# Refining a helical minibinder against a SpoVT-AbrB domain-containing protein

The starting design is a 75-residue minibinder that lays its third helix across the strands and neighbouring loops of a SpoVT-AbrB domain-containing protein from Peptostreptococcus anaerobius.

Target sequence: MKEIEKRELKVSYTKSGAGNVSSRITLPIKWTREMGLSQEFPAVLVSFDGEKIIIETNEEANEKYYYITITASNNNERINDGYDNAFFKNVSKSSVRKEFDSIDFEYVKNWLNADFDNAVVEMWQHSEDLIDPIAQKFFEKR

Starting binder: MSLLERYQQLIQQAIERGVDPEVISRLVADFNDELGRVEEAEAKAKDKEERERYRFMRLVVVRQFKAQVKLLLRQ

Along binder helix 3, Val60 and Arg63 meet target Tyr67, Gln64 reaches target Arg78, and Leu71 and Arg74 rest against target Phe138. Helix 2 touches the target loop carrying Asn76 and Arg78.

All structures, and the effects of all substitutions, come from computational prediction rather than measurement. Each mutant is compared with the reference, the best design up to that point. Residues belong to the binder unless identified as the target's.

## Helix 3 and the target's strands

With V62A, the binder is predicted to match the starting design in affinity. Neither valine nor alanine at this helix 3 position makes lasting contact with the target, and valine is retained.

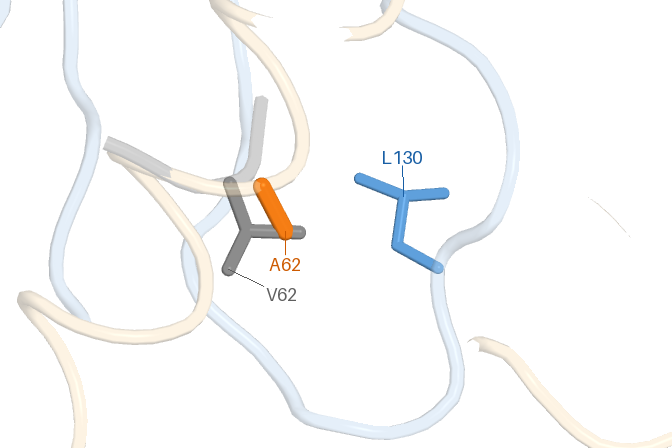
V62A near target Leu130, with the old side chain in gray, the new in orange and the target in blue. These views use one predicted model apiece and draw its polar contacts as dashes; the text follows the consensus of the predictions, so the two can differ.

R63S/Q64W neither helps nor hurts modelled binding. Ser63 still touches target Trp124 but trades hydrogen bonds to target Tyr67 and Ser127 for one to target Glu122. Trp64 lies against target Thr71 and Arg78 and bonds to target Ser73. The binder shifts, and its new contacts may offset those lost. The reference stands.

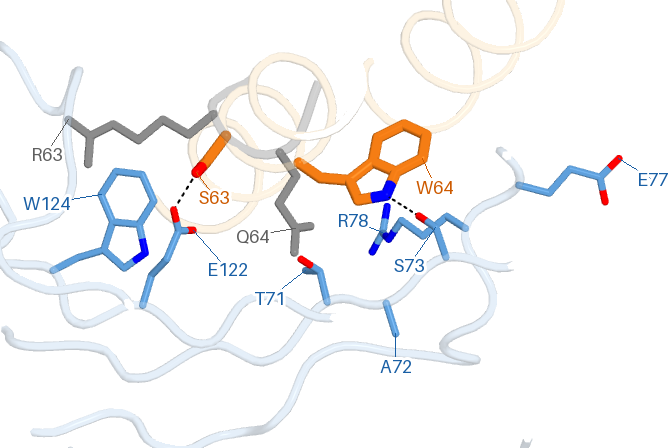
R63S/Q64W among target Thr71, Ser73, Arg78, Glu122 and Trp124, with the old binder superposed on the new pose.

According to the prediction, Q64K/L71I makes the binder far better at holding the target. Lys64 keeps glutamine's hydrogen bond to the backbone of target Ile70, adds one to that of target Asp84, and forms a salt bridge with target Asp81. A positive charge plausibly suits this acidic loop. The β-branched Ile71 stays on leucine's strand surface, exchanging target Phe138 for target Ala72. Neither substitution can be credited alone, and both enter the reference.

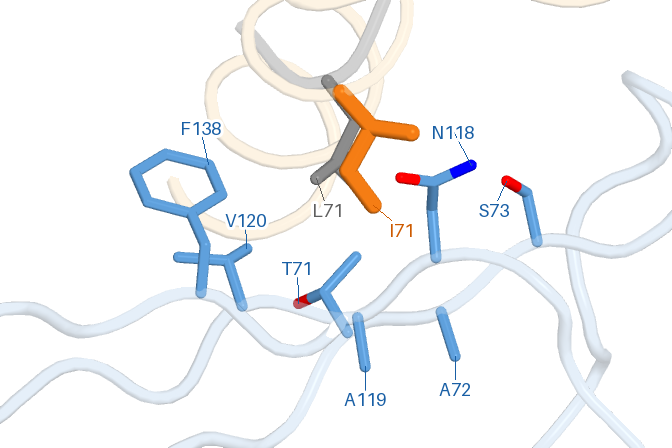
L71I against target Thr71, Ala72, Asn118, Ala119, Val120 and Phe138.

## The charged side chains and flanking helices

After R6K, the binder is expected to lose affinity. Arg6, on helix 1, leans on target Ile131 in the reference, whereas lysine finds no stable partner. Since the charge is conserved, arginine's reach or flat guanidinium group probably matters. Arg6 stays.

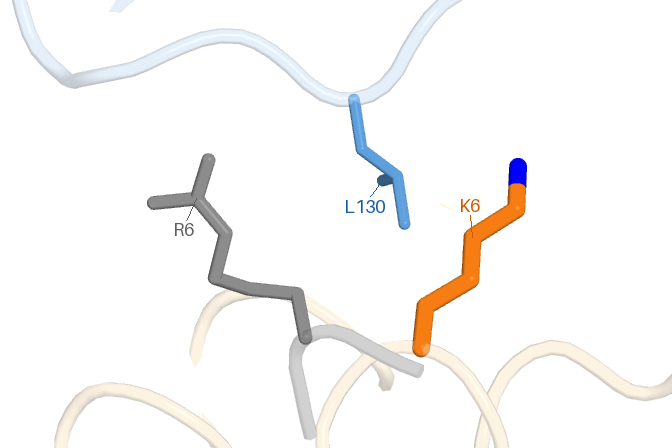
R6K near target Leu130, with the old binder superposed on the new pose.

K64H/R74L severely hurts predicted binding and is discarded. The mutant cannot be placed reliably, so only the old contacts offer clues. Histidine is shorter than lysine and mostly neutral, making it an unlikely partner for target Asp81, while leucine cannot replace the salt bridge from Arg74 to target Glu140. Either change could be responsible.

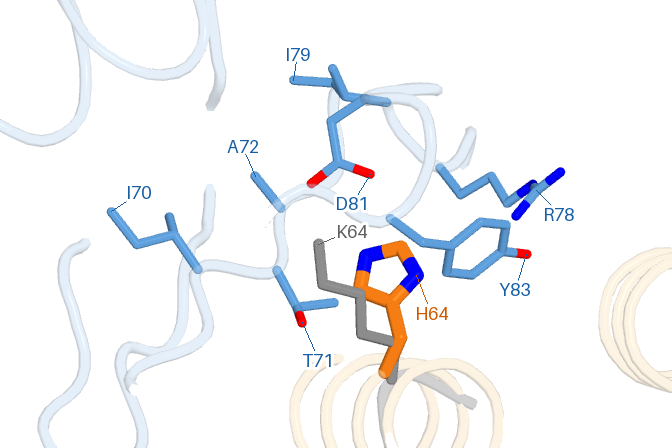
K64H superposed on the earlier pose, near target Ile70, Arg78, Asp81 and Tyr83.

R63F is computed to make the binder far worse at holding the target, with no dependable pose. Arg63 lies on target Trp124 while hydrogen bonding to target Tyr67 and the backbone of target Ser127. Serine was tolerated here alongside Q64W, so the difficulty may be a rigid, bulky ring with no polar group. Arginine remains.

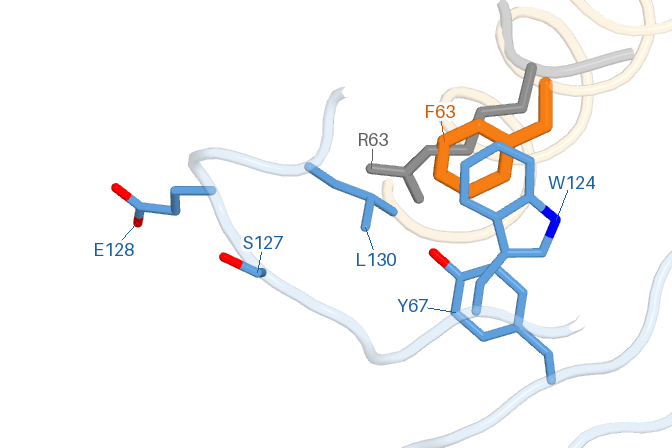
R63F beside target Tyr67, Trp124 and Ser127.

With R6V/R63K, predicted affinity falls below that of the reference. Val6 loses touch with target Ile131. Lys63 preserves the contacts with target Tyr67 and Trp124 and reaches target Leu130, but drops the backbone bond to target Ser127. The loss at position 6 echoes R6K, although either substitution may contribute. Neither is kept.

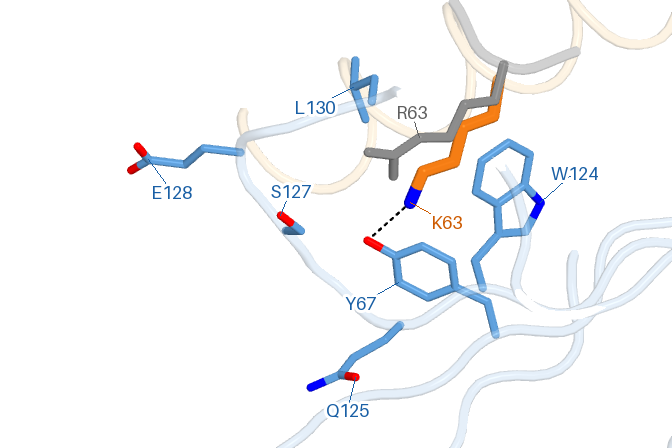
R63K among target Tyr67, Trp124, Ser127 and Leu130.

On helix 2, V23I/D30T hurts computed binding and is set aside. Ile23 touches target Asn76 just as valine does, but neutral Thr30 only grazes target Arg78, with which aspartate forms a salt bridge. That lost charge pair is the more obvious explanation, though it is not tested separately.

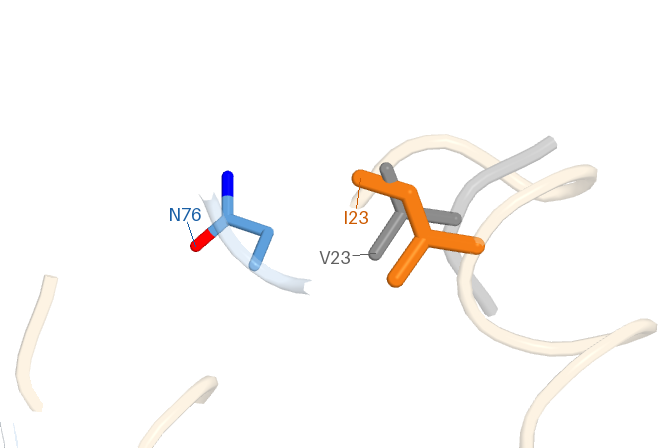
V23I beside target Asn76.

The prediction for R74K is a far weaker hold on the target, and no trustworthy pose emerges. Arg74, near the end of helix 3, both covers target Phe138 and pairs with target Glu140. Lysine keeps the charge but lacks the planar group that sits well on an aromatic ring, which may explain the loss. The reference keeps arginine.

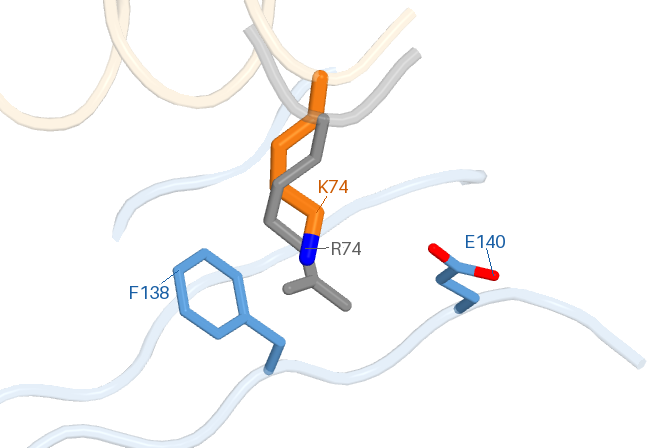
R74K beside target Phe138 and Glu140.

## The target loop from Asn76 to Tyr83

After F65W, the binder shows a predicted gain in affinity. Phe65, on helix 3, has no persistent target contact, whereas the larger tryptophan lies against target Arg78 and hydrogen bonds to target Tyr83. Indole offers both a broad face and an NH donor, which apparently outweigh the loss of the Asp30 salt bridge to target Arg78. This mutant becomes the reference.

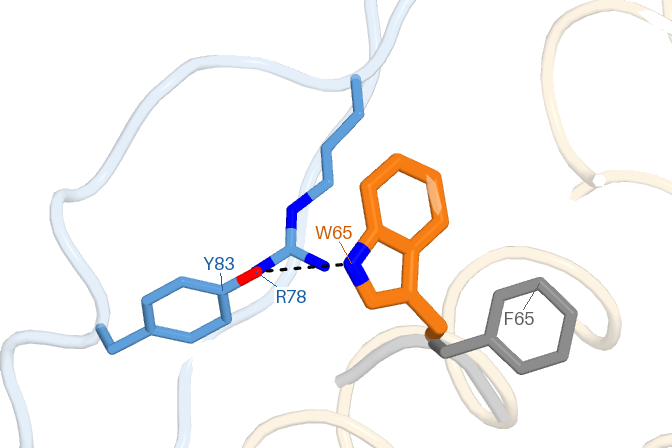
F65W with target Arg78 and Tyr83.

V23I/D33R helps modelled binding, and both substitutions are carried forward. Position 23 still touches target Asn76, and position 33, also on helix 2, has no regular partner before or after. Elsewhere, Glu34 gains a hydrogen bond to target Tyr83 and Gln75 loses one to target Asn76. These contacts do not clearly explain the gain.

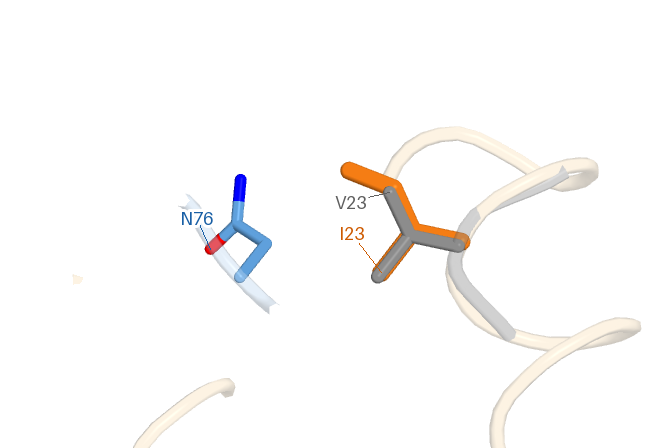
V23I next to target Asn76.

By the prediction, Q68F leaves the binder no better or worse at holding the target. Gln68, on helix 3, contacts target Thr71 and Arg78 and bonds to the backbone of target Ala72. Phenylalanine gives up that bond and spreads over target Ser73, Asn76, Glu77 and Arg78. The exchange seems roughly even, and glutamine stays.

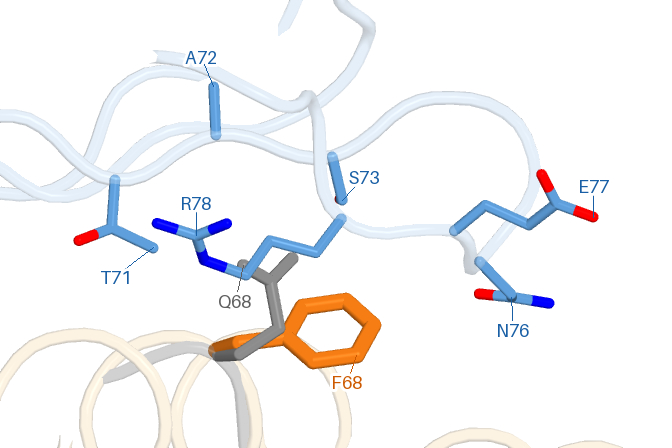
Q68F among target Thr71, Ala72, Ser73, Asn76, Glu77 and Arg78.

## The central face of helix 3

With R6E/K64R, a large loss in affinity is expected, and the binder adopts a different pose. In the current reference, Arg6 touches target Ile131 and also pairs with target Asp132; glutamate does neither and may be repelled. Arg64 pairs with target Glu122 in place of target Asp81 and lacks lysine's backbone bond to target Ile70. Both sites are disturbed, and the pair is rejected.

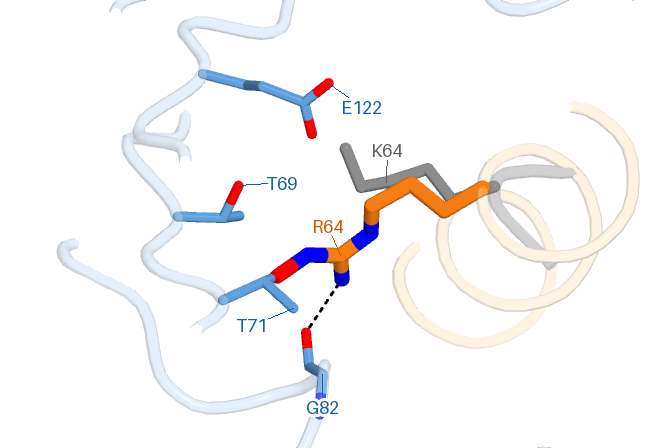
K64R near target Thr69, Thr71, Gly82 and Glu122, with the old binder superposed on the new pose.

V60L/V61A greatly hurts predicted binding, leaving the pose uncertain. In the reference, Val60 sits against target Tyr67 and Val61 against target Tyr83. Leucine may crowd the first ring, or alanine may fall short of the second. Both valines are retained.

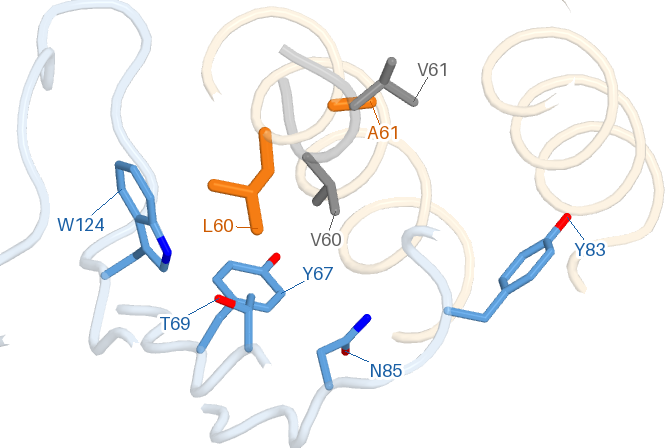
V60L/V61A near target Tyr67, Thr69 and Tyr83.

V61S is predicted to make the binder worse at holding the target. Serine replaces valine's nonpolar contact with a hydrogen bond to target Tyr83, while Trp65 loses its own bond to that tyrosine. A new hydrogen bond may bring little when it displaces another and sacrifices packing. Val61 stays.

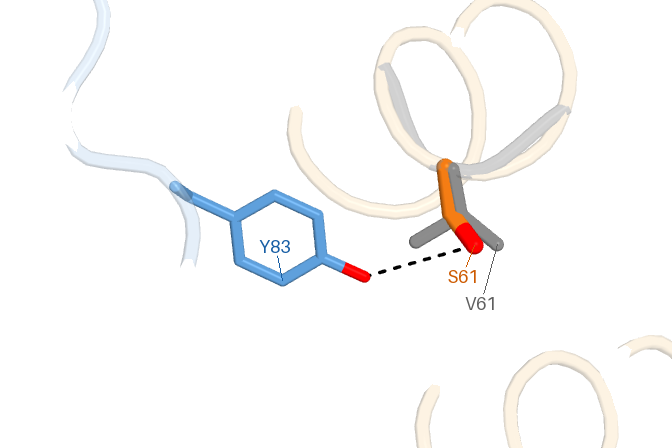
V61S beside target Tyr83.

After A67L/I71N, computed affinity drops sharply. Ala67 fits against target Thr71 and Ile71 covers the adjoining strand surface, but the mutant docks differently and neither new residue engages the target. Leucine may be too large for the close approach, or asparagine too polar for the patch. The reference is unchanged.

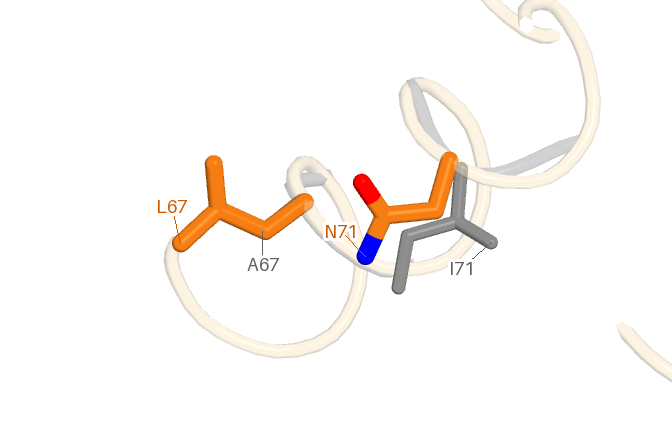
A67L/I71N with the old binder superposed on the new pose, where no target residue is near enough to draw.

K64H/W65Y strongly hurts modelled binding and yields no reliable placement. Histidine probably forfeits the salt bridge to target Asp81, and tyrosine may not span target Arg78 and Tyr83 as tryptophan does. Both mutants containing K64H fare badly, although neither isolates it. The pair is dropped.

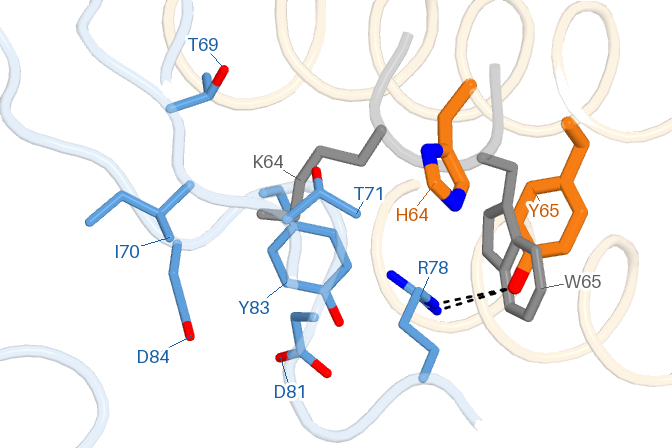
K64H/W65Y among target Ile70, Thr71, Arg78, Asp81 and Tyr83.

## The interface as a whole

The best design carries V23I/D33R/Q64K/F65W/L71I. It has a confidently modelled interface and is predicted to bind far better than the starting design.

Final binder: MSLLERYQQLIQQAIERGVDPEIISRLVADFNRELGRVEEAEAKAKDKEERERYRFMRLVVVRKWKAQVKILLRQ

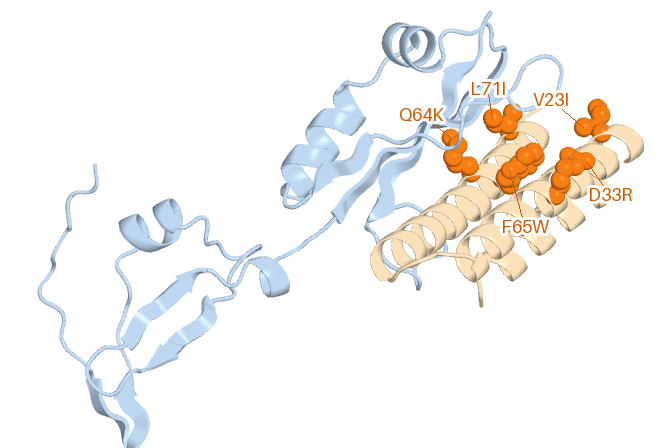
The final complex, with the target in pale blue, the binder in pale orange and side chains that differ from the start as orange spheres.

The predictions favor a helix 3 that presents compact nonpolar side chains: valines at 60 and 61 against target Tyr67 and Tyr83, and Ala67 and Ile71 on the strands around target Thr71. At the neighbouring loop they favor Lys64, which reaches target Asp81, and Trp65, which combines packing on target Arg78 with a hydrogen bond to target Tyr83. Arginine is preferred at 6 and 74, beside target Ile131 and Phe138 respectively, and position 63 appears to need a hydrogen-bonding side chain near target Trp124.

Positions 62 and 68 tolerate the replacements tried. The predictions argue against treating lysine and arginine as interchangeable, placing phenylalanine at 63, or putting serine at 61. Less certainly, because the evidence comes from paired substitutions, they also disfavor histidine at 64, extra bulk at 60 or 67, and a polar side chain at 71.